The target was a helix-turn-helix transcriptional regulator from Erysipelothrix.

Target sequence: MEEHLTIKQMRHIKGLSQESAAKSVGLSREHLGRIEKDPEQLRKVKIDTILNLVNHYGFSIGDVYFFKQ

Starting nanobody, numbered sequentially along the chain: EVQLVESGGGLVQPGGSLRLSCTTSTSTLRIFHIGWYRQAPGKQRELVASIIGGTRLKYADSMKGRFTISRDNARNTVFLEMNNLTTEDTAVYYCNALATYNPYDVLAYWGQGTQVTVSS

Modelled complex:
Amino acid sequence: MEEHLTIKQMRHIKGLSQESAAKSVGLSREHLGRIEKDPEQLRKVKIDTILNLVNHYGFSIGDVYFFKQ
Amino acid sequence: EVQLVESGGGLVQPGGSLRLSCTTSTSTLRIFHIGWYRQAPGKQRELVASIIGGTRLKYADSMKGRFTISRDNARNTVFLEMNNLTTEDTAVYYCNALATYNPYDVLAYWGQGTQVTVSS
């Protein structure tokens, strides 16, 4: 559990606003907000976008908590 | 509620060292991250180093090799050892705890900050 982080948790660790983070990977702030709130929205995002976001935060895709069982 | 108290800041010459301390209160919340951030005048606050999940250490790329984060669980204290300091390290250093009761929320708690000034 401690080894997996949500996208929101990663952003907070990096210390970025939604606006700054979204701009860096070509998302709207609103789209990033939806991704952070709703696991189903995250599942609909292209893997390349997720990878870019996670790498921008300084993490790897293997660190991501995608959803509860 | 998490309370954080920083100490150990001060004035130091270039090439010198400091050790910052951050003592946290006990809490029923799950703290998933404790870290050090800094903010220099006119700059945005930036991550320096953190402990994730109690065991995983993460450093900002520019700090790697000079700064060491560690913790003493018995004293609820996290340390930042800063070596080979330069004037560019001058900033207010903040301790931060991130906690949650569920994976889709983040609660952030900050200390008051401790000034580090590197000057000859």

All structures and effects on binding came from a computational model rather than from measurement.

## Trial 1: Positions 32, 52, 58 and 105

The starting nanobody, the first baseline, received Phe32→Leu, Ile52→Met, Lys58→His and Asp105→Ser. Phe32 had rested on the target's Gln9 and Ile13, and Ile52 on its Leu5, Ile13 and Phe59. Lys58 had contacted target Gly58 and Phe59, while Asp105 formed a salt bridge with target Lys8.

The variant ranked lower. The model could not place it reliably, and no single mutation could be blamed.

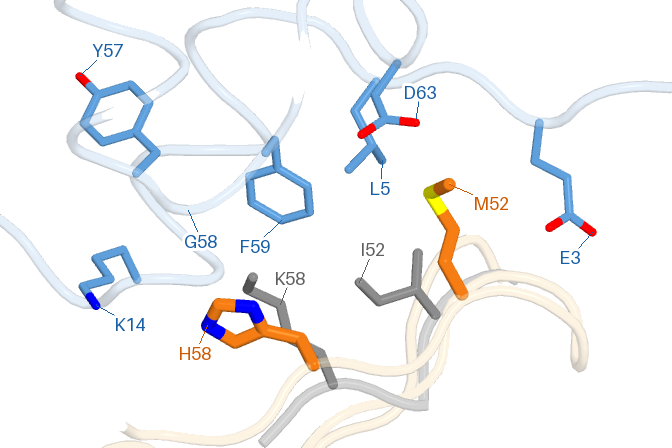
Ile52→Met and Lys58→His near target Leu5, Gly58 and Phe59, with old side chains in gray, new ones in orange and target residues in blue. Throughout, dashed lines are the polar contacts of just the one model drawn; the discussion ignores those that don't recur across predictions.

## Trial 2: Positions 30, 56, 98 and 104

This trial combined Arg30→Gly, Arg56→Lys, Leu98→Thr and Tyr104→Phe. Arg56 had lain against target Phe59 and paired with its Asp63, and Leu98 had covered target His12 and Ile13. Arg30 only grazed target Gln9, as Tyr104 did target Lys8 and Phe67.

Binding was predicted to weaken greatly, and no dependable complex emerged. Shortening Leu98 may have cost hydrophobic contact, but its effect was not isolated.

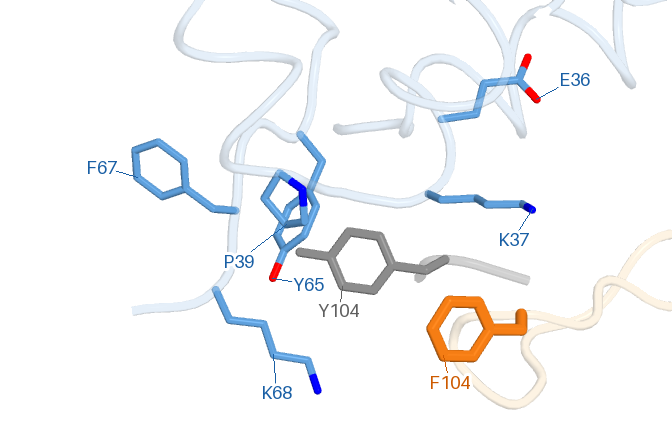
Tyr104→Phe, overlaid on the baseline's pose, near target Pro39, Tyr65 and Phe67.

## Trial 3: Position 104

Tyr104→Asp changed a CDR3 residue that had only brushed the target's Lys8 and Phe67.

By the model, the variant was far less likely to bind, and its placement was uncertain. Such light contacts did not explain the loss, though a carboxylate may have been poorly tolerated beside the target's nonpolar side chains.

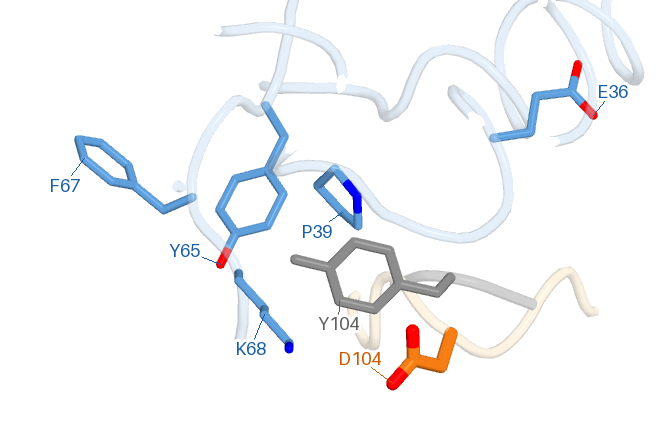
Tyr104→Asp with target Glu36, Pro39, Tyr65 and Phe67.

## Trial 4: Positions 50, 53, 56 and 98

Ser50→Tyr, Gly53→Tyr, Arg56→Asp and Leu98→Phe came together. Ser50 had just reached target Ile13, and Gly53 had no regular partner. Arg56 had engaged target Phe59 and Asp63, and Leu98 target His12 and Ile13.

This combination ranked lower, without a trustworthy binding geometry. Crowding by three new rings and repulsion from target Asp63 were both plausible causes.

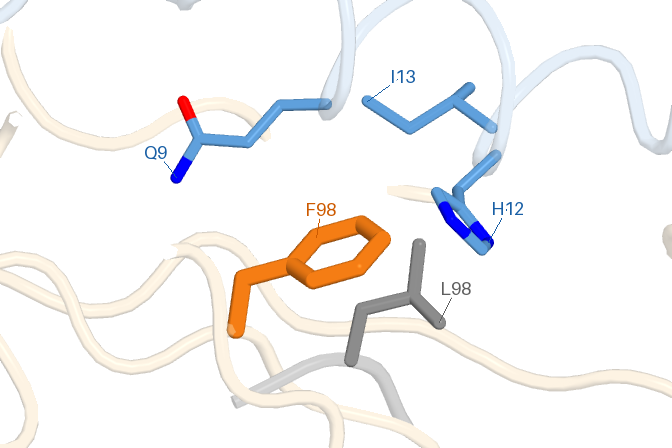
Leu98→Phe beside target Gln9, His12 and Ile13.

## Trial 5: Position 103

Pro103→Ile replaced a CDR3 proline in faint contact with the target's Thr6 and Tyr65.

The mutation was predicted to strengthen binding and entered the baseline. Ile103 settled against target Tyr65 and Lys68. Its branched side chain probably offered more nonpolar surface, and removing proline may also have let the loop adjust.

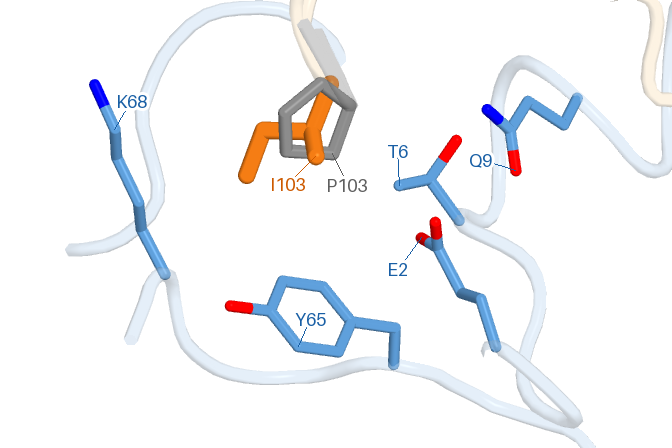
Pro103→Ile among target Thr6, Tyr65 and Lys68.

## Trial 6: Position 102

Asn102→Ser altered the neighbouring binder residue, which had no lasting contact with the target.

The design ranked lower. Serine found no partner either, so the contacts left this result unexplained.

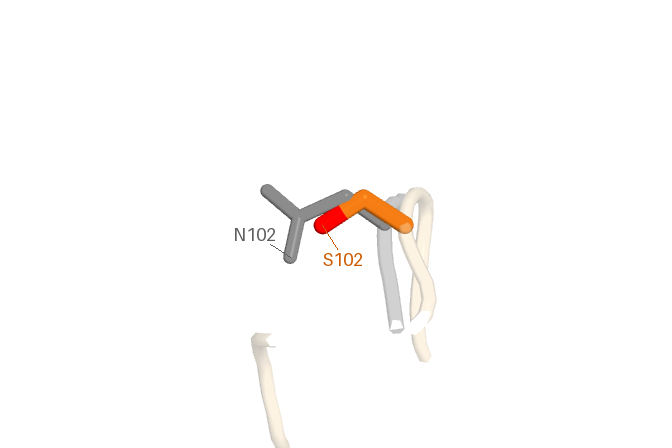
Asn102→Ser, with no target residue near enough to draw.

## Trial 7: Position 32

Phe32→Leu, now alone, removed the CDR1 ring that lay on the target's Gln9 and Ile13.

Predicted binding weakened sharply, and the model found no convincing arrangement for the pair. Since leucine is also hydrophobic, the ring's size or flat shape probably mattered.

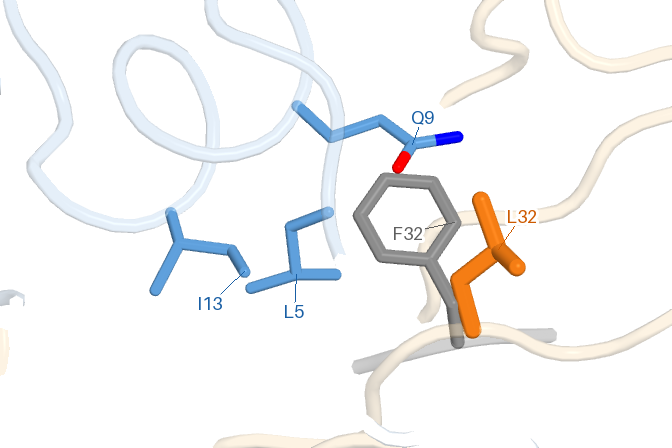
Phe32→Leu facing target Leu5, Gln9 and Ile13.

## Trial 8: Position 52

Ile52→Val trimmed one carbon from a CDR2 side chain nestled among the target's Leu5, Ile13 and Phe59.

The model judged this variant less likely to bind. Valine still met target Leu5 and Ile13 but no longer Phe59, which also lost its contact with binder Arg56. Isoleucine's extra reach apparently helped hold this cluster together.

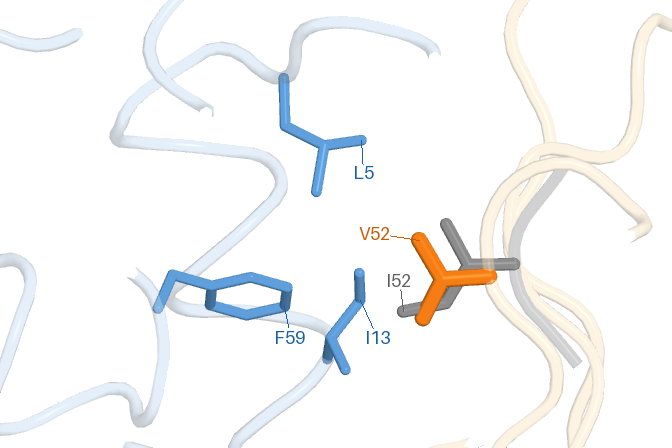
Ile52→Val with target Leu5, Ile13 and Phe59.

## Trial 9: Position 54

Gly54→Arg added a long, positive side chain at a CDR2 position without any persistent target contact.

It ranked higher and joined Ile103 in the baseline. Arginine made no persistent contact either, leaving the cause unclear. A less flexible loop or distant attraction to the target's acidic residues might have contributed.

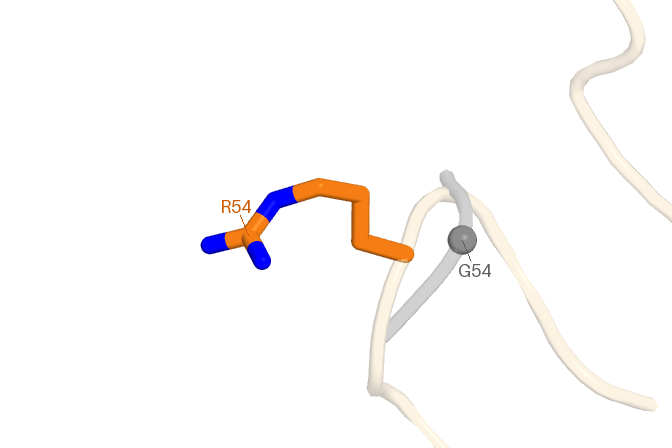
Gly54→Arg, with no target residue within drawing distance.

## Trial 10: Position 58

Lys58→Arg kept the binder's positive charge but changed its shape. The lysine had lain along target Gly58 and Phe59, hydrogen-bonding to that glycine's backbone.

The variant ranked far lower. Arginine retained contact with target Phe59, but bonded instead to the backbone of target Tyr57 and approached target Lys14. Repulsion between the positive groups may have compounded the loss of the original fit.

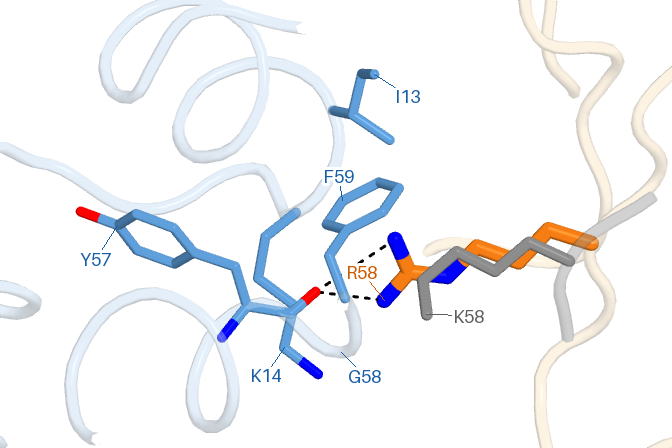
Lys58→Arg near target Lys14, Tyr57, Gly58 and Phe59.

## Trial 11: Positions 30, 32, 98 and 103

The mutations were Arg30→Lys, Phe32→Tyr, Leu98→Arg and Ile103→Asn. In this baseline, Arg30 formed a salt bridge with target Glu3, and Ile103 leaned on target Tyr65 and Phe67. Phe32 still met target Gln9 and Ile13, and Leu98 target His12 and Ile13.

Binding became much less likely, by the model, and the complex was poorly defined. Making three hydrophobic contact residues more polar was a likely cause, though their shares could not be separated.

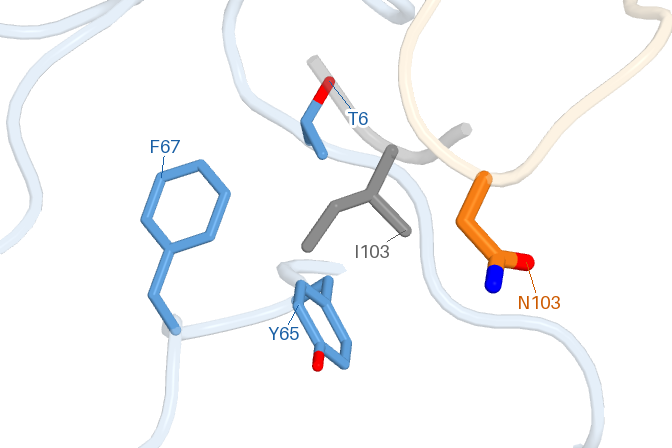
Ile103→Asn, superimposed on the baseline's pose, with target Thr6, Tyr65 and Phe67.

## Trial 12: Position 106

Val106→Ile enlarged a CDR3 residue seated against the target's Lys8, Gln9 and His12.

The ranking was essentially unchanged, and valine stayed. Isoleucine touched the same residues, suggesting that this helix surface had room for another carbon but little use for it.

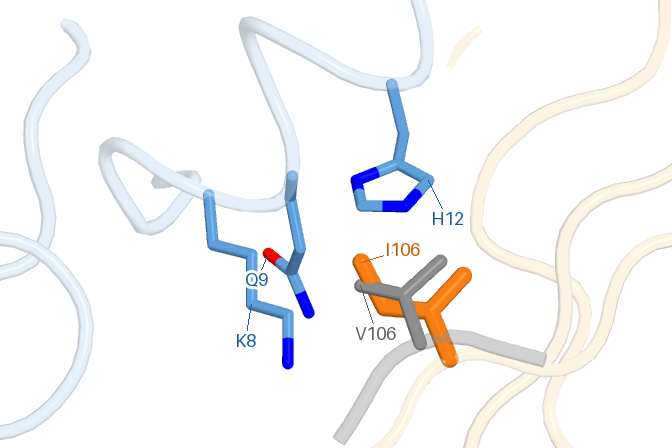
Val106→Ile against target Lys8, Gln9 and His12.

## Trial 13: Position 58

Lys58→Asn put a short, neutral amide in place of the binder lysine that reached target Gly58 and Phe59.

A large weakening of binding was predicted. Asparagine merely skimmed target Ile13 and was probably too short to supply either the backbone hydrogen bond or the packing.

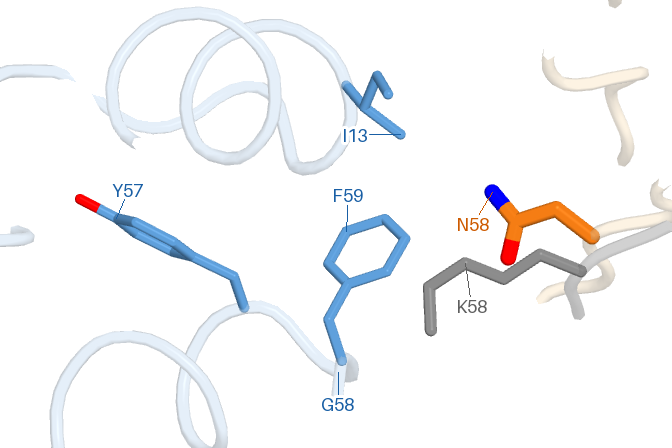
Lys58→Asn with target Ile13, Gly58 and Phe59.

## Trial 14: Position 32

Phe32→Leu returned, this time on the baseline carrying Arg54, where the ring still covered target Gln9 and Ile13.

Again the variant ranked far lower. Here the contacts could be read: leucine kept target Gln9 but lost Ile13, supporting the idea that the ring's breadth was needed to span both.

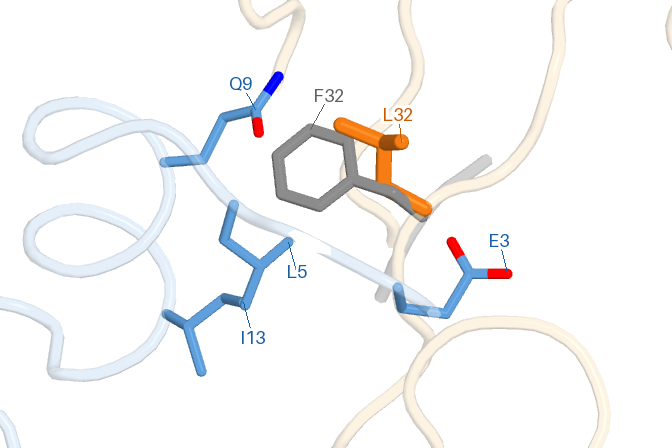
Phe32→Leu near target Leu5, Gln9 and Ile13.

## Trial 15: Positions 54, 58, 103 and 107

Two reversions, Arg54→Gly and Ile103→Pro, accompanied Lys58→Met and Leu107→Tyr. Lys58 had engaged target Gly58 and Phe59, and Ile103 target Tyr65 and Phe67. Arg54 and Leu107 had no consistent partners.

The set ranked lower. Methionine, lacking an amine, kept target Phe59 but lost the hydrogen bond. Proline touched the same residues as isoleucine, while Gly54 and Tyr107 remained unengaged. The lost bond or the reversions could each have contributed.

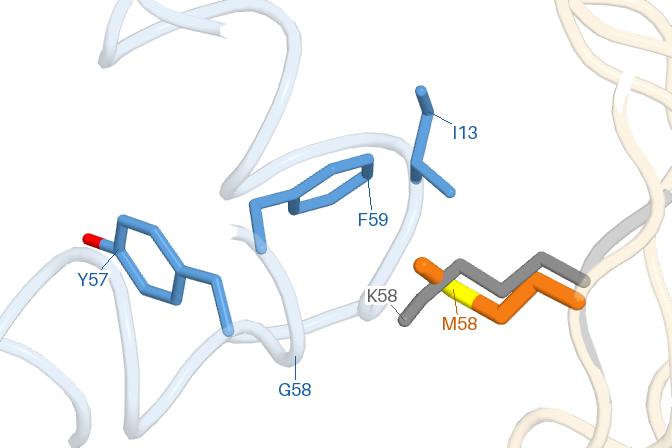
Lys58→Met beside target Gly58 and Phe59.

## Trial 16: Position 58

Lys58→Tyr placed an aromatic ring where the binder had met target Phe59 and the backbone of target Gly58.

The model rated it far less likely to bind. Tyrosine hydrogen-bonded to target Lys14 but gave up the earlier contacts, perhaps because a rigid ring could not follow lysine's path.

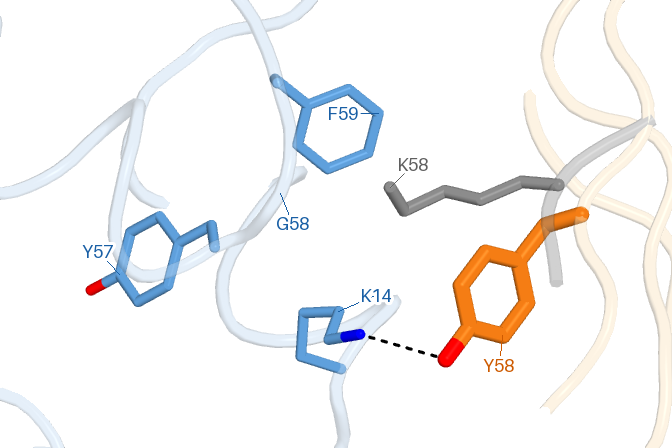
Lys58→Tyr with target Lys14, Gly58 and Phe59.

## Trial 17: Position 56

Arg56→Asp reversed the charge of the binder residue that lay on target Phe59 and paired with target Asp63.

This was predicted to weaken binding. Aspartate instead touched target Met1 and hydrogen-bonded to the backbone of target Glu2. Binder Ile52 also reached Met1, and in CDR3, Ile103 and Asp105 gained backbone hydrogen bonds to target Gln9 as Tyr104 lost one to target Lys8. The new contacts apparently did not repay the lost salt bridge and packing.

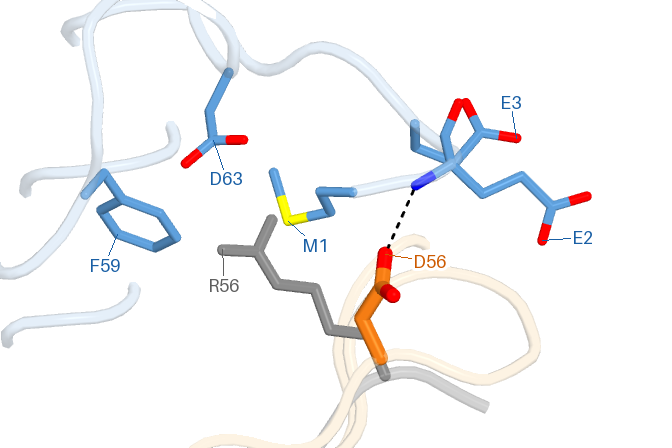
Arg56→Asp near target Met1, Glu2, Phe59 and Asp63.

## Trial 18: Positions 34, 53, 100 and 102

Ile34→Val, Gly53→Leu, Thr100→Ser and Asn102→Ser were made together. Thr100 had lightly touched target Gln9, and the others had no stable target contacts.

The variant ranked higher and became the baseline. The nanobody shifted, with Leu53 against target Glu3 and Leu5, Ser100 hydrogen-bonded to target Gln9, Ser102 grazing that glutamine, and Val34 without a partner.

Binder Arg30 gained hydrogen bonds to the target backbone at Glu2 and His4, and target Leu5 now met binder Phe32 instead of Ile52. Binder Tyr37 and Lys58 lost their bonds to the backbones of target Ile13 and Gly58, respectively. A closer fit to the target's N-terminal loop may have outweighed those losses. No mutation could be credited individually, and Asn102→Ser alone had ranked lower in trial 6.

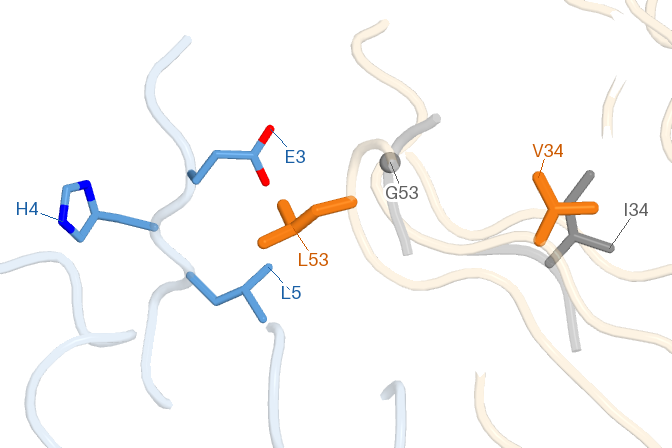
Gly53→Leu and Ile34→Val with target Glu3, His4 and Leu5.

## The resulting design

The best design carried Ile34→Val, Gly53→Leu, Gly54→Arg, Thr100→Ser, Asn102→Ser and Pro103→Ile. It ranked far higher than the start, with a confidently predicted interface.

Final sequence: EVQLVESGGGLVQPGGSLRLSCTTSTSTLRIFHVGWYRQAPGKQRELVASIILRTRLKYADSMKGRFTISRDNARNTVFLEMNNLTTEDTAVYYCNALASYSIYDVLAYWGQGTQVTVSS

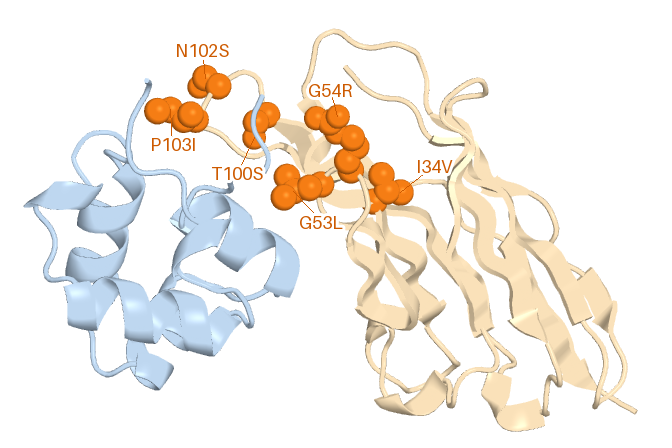
The final complex, with the target pale blue, the binder pale orange and side chains that differ from the start as orange spheres.

## What the predictions favored

The predictions favored hydrophobic cover over the target's Leu5, Ile13 and Phe59 and the adjoining helix face. On the binder, this meant a broad ring at Phe32 and isoleucine's reach at 52, supported by His33, Leu98 and either valine or isoleucine at 106. Isoleucine was preferred to proline at 103, beside target Tyr65. Nonpolar Leu53 and hydrogen-bonding Ser100 extended the interface, though they were tested only within a group.

Among the binder's charged residues, the model favored Arg56 opposite target Asp63 and, for unclear reasons, Arg54. Lys58 outranked every replacement tried, although it ended near target Lys14 without its hydrogen bond, so that preference may have depended on the pose.

The predictions argued against shrinking binder Phe32 or Ile52, placing aspartate at 56 or 104, and assuming that a similar side chain, such as arginine for lysine at 58, would be a safe substitute.